The target is a TIGR03757 family integrating conjugative element protein from Pseudomonadota.

Target sequence: MATFVLAIGSAALGGTAAAEVKVFTTRVLPVKAPADVAIVYLDTASTLEARLSADLPSDPRRARDAALQRLREGGAKLQRDLAAAYQDVSEAWSLGITTLPAVVVDRRYVVYGNSNVASAIARIEAFRRTQP

Starting binder sequence: MDEAHRIRRKLLEEIRRMRRAGQFNGTLLIAMFRQFLIEHVDDEIAEEIFEEFLAEILALKHRERRRRDASDDDSEEDRRRFIRLFLKFIKKLA

Every structure and binding outcome described here is a computational prediction, not a measurement.

## Mutant 1

Predicted affinity for L28Y/E51L is essentially unaltered, so the starting design remains the running best. In binder helix 2, Y28 keeps the leucine's contact with target W93 and also reaches V89. In helix 3, L51 gives up a salt bridge to target R72 and a hydrogen bond to Q79, resting against L71 instead. Binder E48 takes over the salt bridge, which may offset the loss.

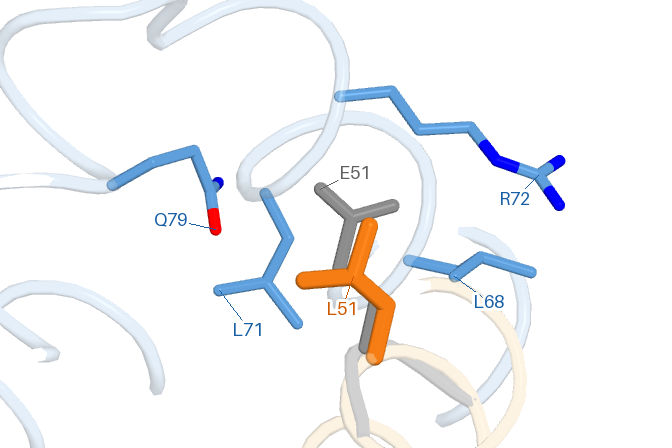
E51L beside target L68, L71, R72 and Q79, with the old side chain gray, the new one orange and target residues blue. In every panel, a dashed line is a polar contact in that particular model; a bond that most other predictions lack is treated as absent in the text.

## Mutant 2

Where I30V/A31L is made, predicted affinity slips, and the pair is dropped. Both helix 2 positions still touch target Y86, but binder residue 31 loses its contact with target V89 and its backbone hydrogen bond to S90. Contacts with target W93 and I97 also disappear. Leucine may be too bulky here, though its effect is not isolated.

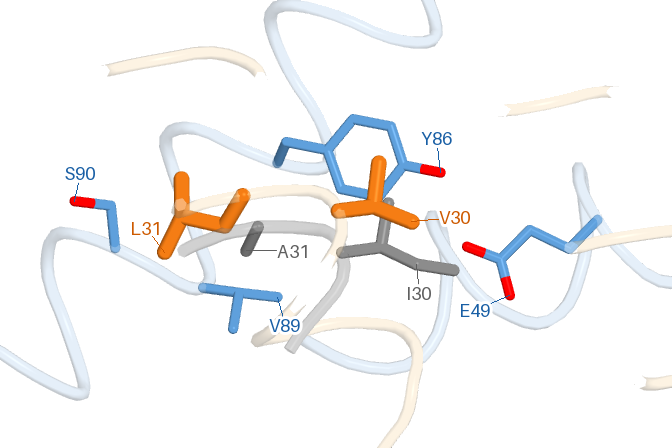
I30V/A31L with target E49, Y86, V89 and S90.

## Mutant 3

For the L28M/E52Y mutant, computed affinity holds steady. Binder M28 lies against target W93, as leucine does. In helix 3, Y52 turns glancing contacts into packing against target L68 and a hydrogen bond to R72. Extra contacts need not improve a design, and neither substitution is kept.

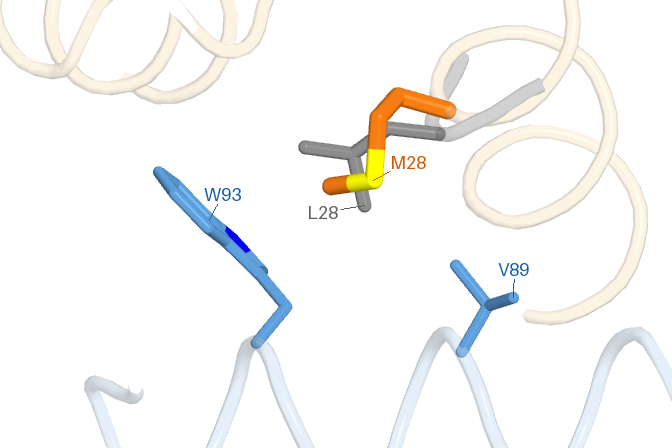
L28M with target V89 and W93.

## Mutant 4

Predicted affinity for E14Q/F36I is improved, making this the running best. In helix 1, Q14 sheds a negative charge and keeps the hydrogen bond to target W93, though not the packing. Binder residue 36 has no lasting target contact before or after, but nearby M32 now meets target S90 and W93. Helix 2 may settle differently, but neither substitution can be credited alone.

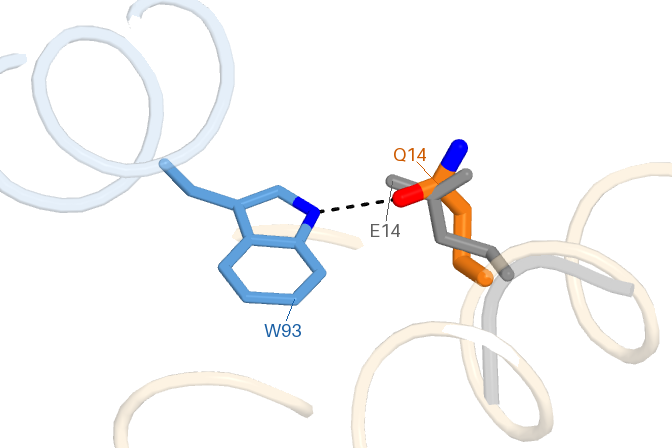
E14Q beside target W93.

## Mutant 5

Where E39D/E51T is made, modelled affinity is preserved, and the running best stands. Binder residue 39 stays off the interface. T51 exchanges glutamate's polar bonds to target R72 and Q79 for contact with L71, which binder L58 now also reaches. The trade appears roughly even.

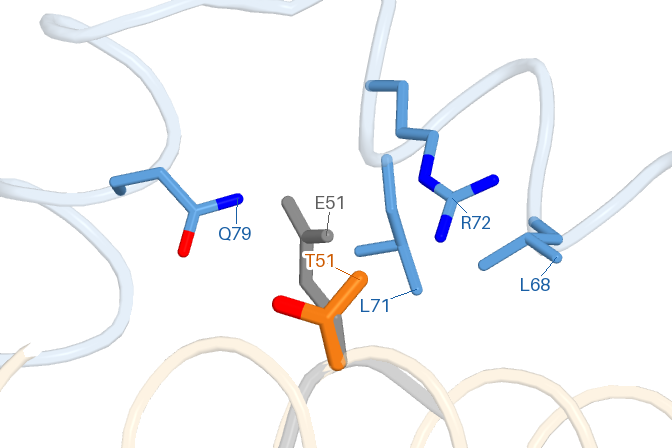
E51T with target L68, L71, R72 and Q79.

## Mutant 6

For M32Q/E47Q, predicted affinity holds steady, and the pair is not retained. Binder Q32 stays against target W93, while its amide hydrogen-bonds to S90, a residue methionine simply touches. Binder residue 47 contacts target Q79 with or without its charge.

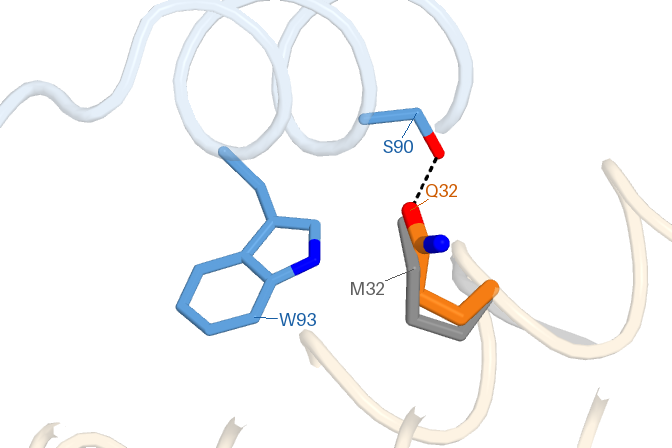
M32Q with target S90 and W93.

## Mutant 7

Computed affinity for Q23Y/A31N/Q35H/E52L is severely compromised, and the set is discarded. In a binder loop, Y23 still touches target W93 but loses a hydrogen bond to the T98 backbone. Binder N31 leaves target V89 and hydrogen-bonds to Q87 and S90. Binder H35 also bonds to target Q87, and binder L52 meets target L68. Against these gains, binder A21, T27 and M32 each lose an interaction, suggesting that a larger residue 31 or the altered loop disturbs the fit.

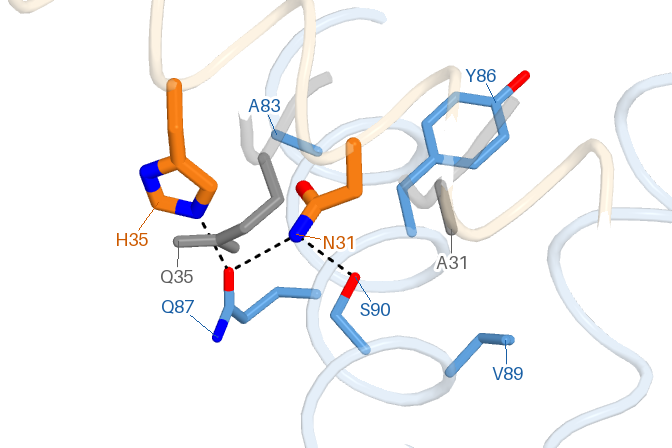
A31N/Q35H with target Y86, Q87, V89 and S90.

## Mutant 8

Where M18A/R34H is made, expected affinity is preserved, leaving the running best in place. Even alanine at binder position 18 reaches target W93. Binder H34 keeps arginine's contacts with target A83 and Y86 and adds Q87, perhaps balancing the packing lost at binder A21 and M32.

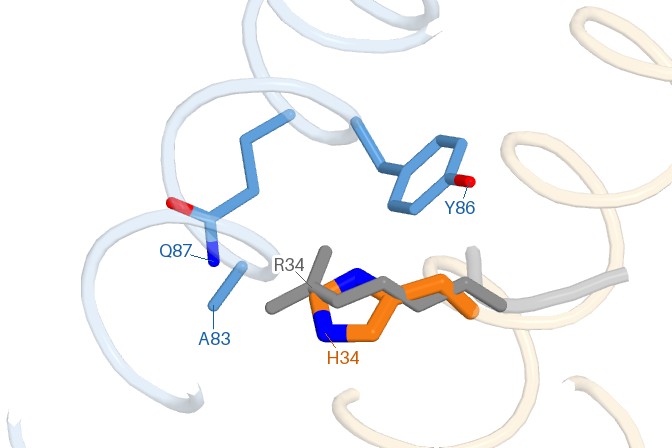
R34H with target A83, Y86 and Q87.

## Mutant 9

For Q14E/E51Y/R65A/R66K, predicted affinity holds steady, and nothing is carried forward. Binder E14 retains the hydrogen bond to target W93, while binder Y51 replaces polar bonds with packing against target L71 and R72. Binder A65 and K66 draw back from target S53 and S58. The tolerated reversion cautions against crediting Q14 alone for the earlier gain.

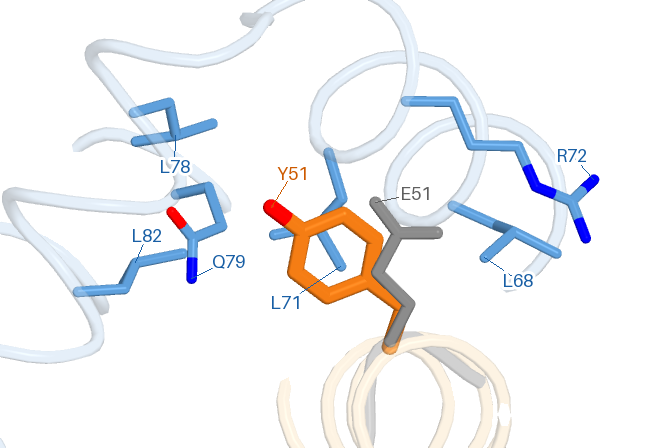
E51Y among target L68, L71, R72 and Q79.

## Mutant 10

Modelled affinity for E56A/H62Y is about unaltered, and the running best stays. In helix 3, A56 touches target R64 as glutamate does. Binder Y62 loses histidine's hydrogen bond to the target L56 backbone but lies across S53, D55 and L56, which may compensate.

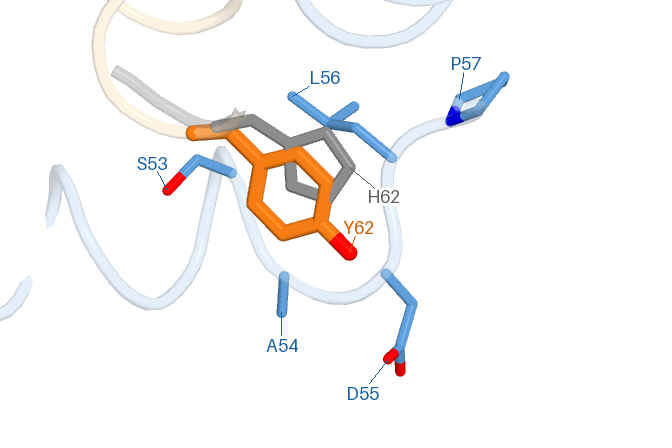
H62Y beside target residues S53 through P57.

## Mutant 11

Where M32Q/E51T/H62G/D74E is made, predicted affinity climbs, and all four substitutions join the running best. Binder Q32 again hydrogen-bonds to target S90. Binder T51 and L58 meet target L71, while binder E48 supplies the salt bridge to target R72 that E51T removes. Binder K61 adds packing against target E49. Binder G62 loses its hold on target L56, and binder loop residue 74 remains off the interface. M32Q and E51T bring no gain in their earlier pairings, so the benefit may lie in the combination or in the other substitutions.

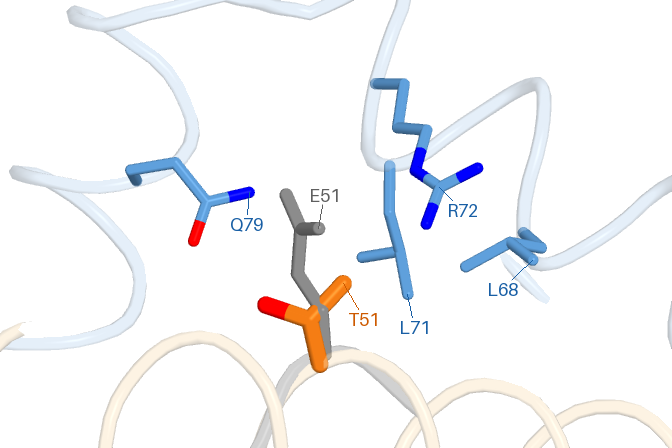
E51T with target L68, L71, R72 and Q79.

## Mutant 12

For I30M/L58E, computed affinity declines steeply, and the pair is dropped. Binder L58 nestles among target E49, L52, S53, A67 and L71, whereas glutamate touches only S53 and L56. Burying a charge in this largely nonpolar pocket, beside acidic target E49, is probably costly. Binder residue 30 also moves from target Y86 to E49, so both substitutions may contribute.

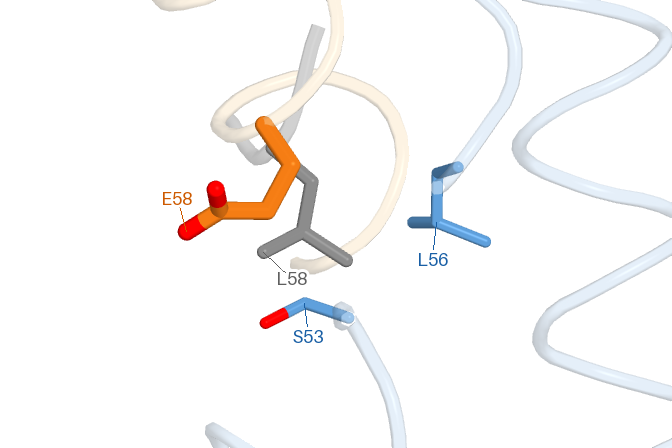
L58E with target S53 and L56, the old binder overlaid on the new pose.

## Mutant 13

Predicted affinity for D43P/K61M is effectively unaltered, and neither substitution is kept. Binder residue 43 makes no lasting target contact in either form. Binder M61 stays against target E49 but cannot form lysine's salt bridge, which suggests that this charge pair is dispensable.

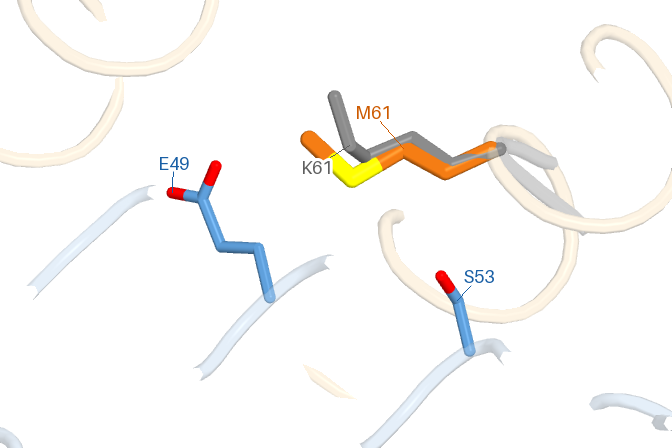
K61M with target E49 and S53.

## Mutant 14

Where M18L/A59Q is made, modelled affinity falls sharply, so the running best stands. Binder L18 still touches target W93. In helix 3, Q59 keeps alanine's contacts with target A63 and R64 and adds P60, but binder E48 loses its salt bridge to target R72. The longer side chain may displace the helix, though the contacts do not fully explain so large a loss.

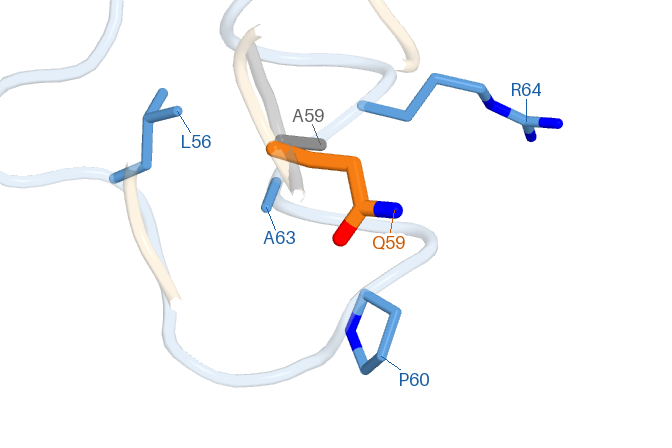
A59Q with target L56, P60, A63 and R64.

## Mutant 15

For L28Y/I30Y/A31N/R34I, predicted affinity declines greatly, and the set is rejected. Binder Y30 adds hydrogen bonds to target E49 and Y86, and binder Y28 stays on target W93. However, binder N31 loses target V89 and the backbone hydrogen bond to S90, while binder I34 loses target A83. Binder Q14, R17 and A21 all let go of target W93, as if added bulk on helix 2 pushes helix 1 away.

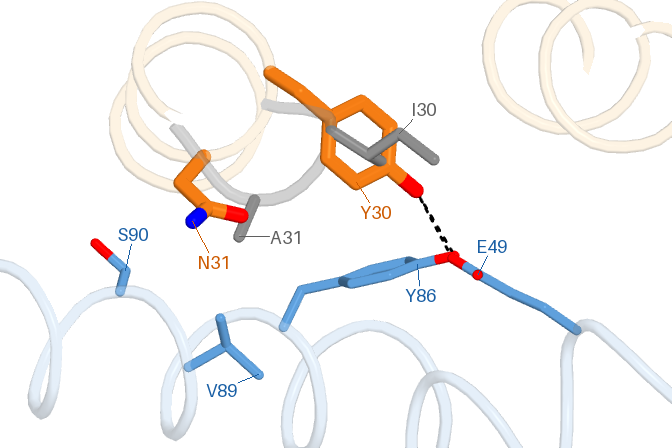
I30Y/A31N with target E49, Y86, V89 and S90.

## Mutant 16

Expected affinity for Q14M/T51M is compromised, and the pair is not retained. Binder M51 reaches beyond target L71 to L68 and R72. Binder M14 touches target W93 without glutamine's hydrogen bond, and binder Q32 loses contact with that ring. Since binder position 51 tolerates leucine and tyrosine in earlier mutants, the missing hydrogen bond is the likelier cause.

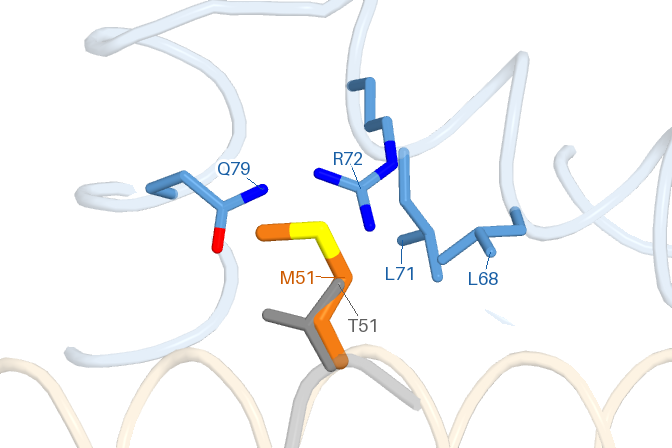
T51M with target L68, L71, R72 and Q79.

## Mutant 17

Where Q32M/R68G is made, computed affinity is preserved, and the running best is unchanged. Binder M32 swaps the hydrogen bond to target S90 for packing and stays on W93. Binder loop residue 68 is off the interface either way. Methionine and glutamine again seem interchangeable.

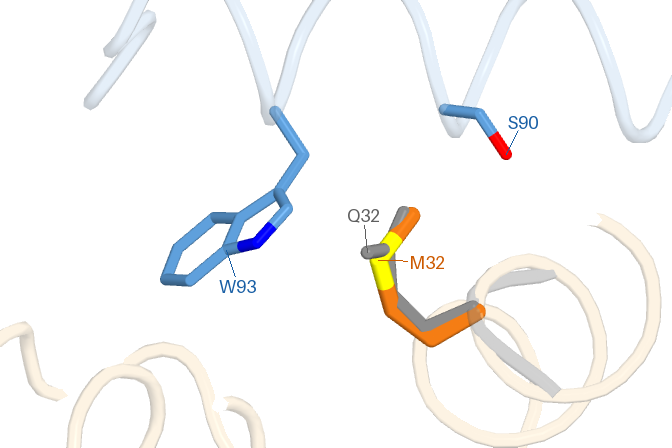
Q32M with target S90 and W93.

## Mutant 18

For R17Q/Q32N/R34V/A55L, predicted affinity declines drastically, and the set is discarded. In the running best, binder R17 and Q32 touch target W93, binder R34 touches target A83 and Y86, and binder A55 sits against target A67 and L68. Leucine may crowd that last site while the shorter side chains lose reach, but the mutant cannot be placed reliably on the target, so this is conjecture.

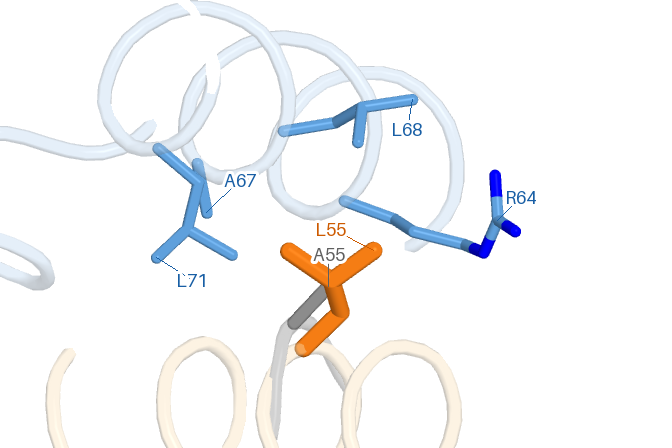
A55L with target R64, A67, L68 and L71.

## What the target wants

The overall best is mutant 11, which carries E14Q/M32Q/F36I/E51T/H62G/D74E relative to the start. It is predicted to bind better than the starting design, through a confidently modelled interface.

Final sequence: MDEAHRIRRKLLEQIRRMRRAGQFNGTLLIAQFRQILIEHVDDEIAEEIFTEFLAEILALKGRERRRRDASDDESEEDRRRFIRLFLKFIKKLA

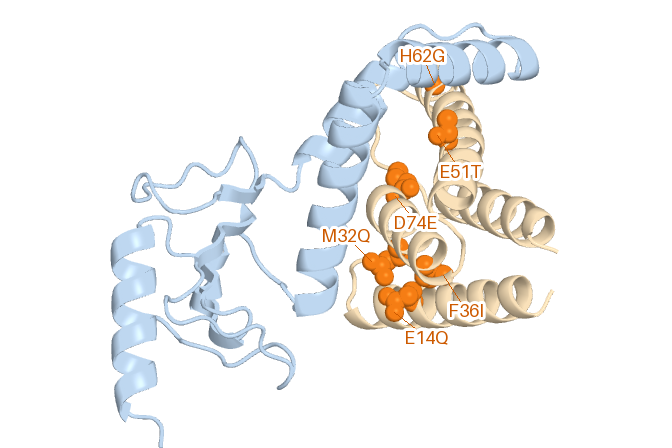
The final complex, with the target pale blue, the binder pale orange and side chains that differ from the start as orange spheres.

Because the substitutions come in groups, preferences at single positions are inferences. Around target W93, the predictions favor a hydrogen-bonding glutamine or glutamate at binder position 14, supported by packing from binder residues 17, 18, 21, 23, 28 and 32. Against target Y86 and V89, they favor binder I30 and a small A31, with binder R34, F50 and L54 also covering the tyrosine.

Along helix 3, they favor a hydrophobic binder L58 in the pocket lined by target L52, A67 and L71, with alanines at binder positions 55 and 59. Binder position 51 accepts varied side chains, and the best design pairs threonine there with a salt bridge from binder E48 to target R72. Binder positions 56, 61 and 62 are also permissive.

The predictions disfavor a negative charge at binder position 58, loss of the hydrogen bond at 14, and larger side chains at 31, 55 or 59, even where the extra atoms add contacts.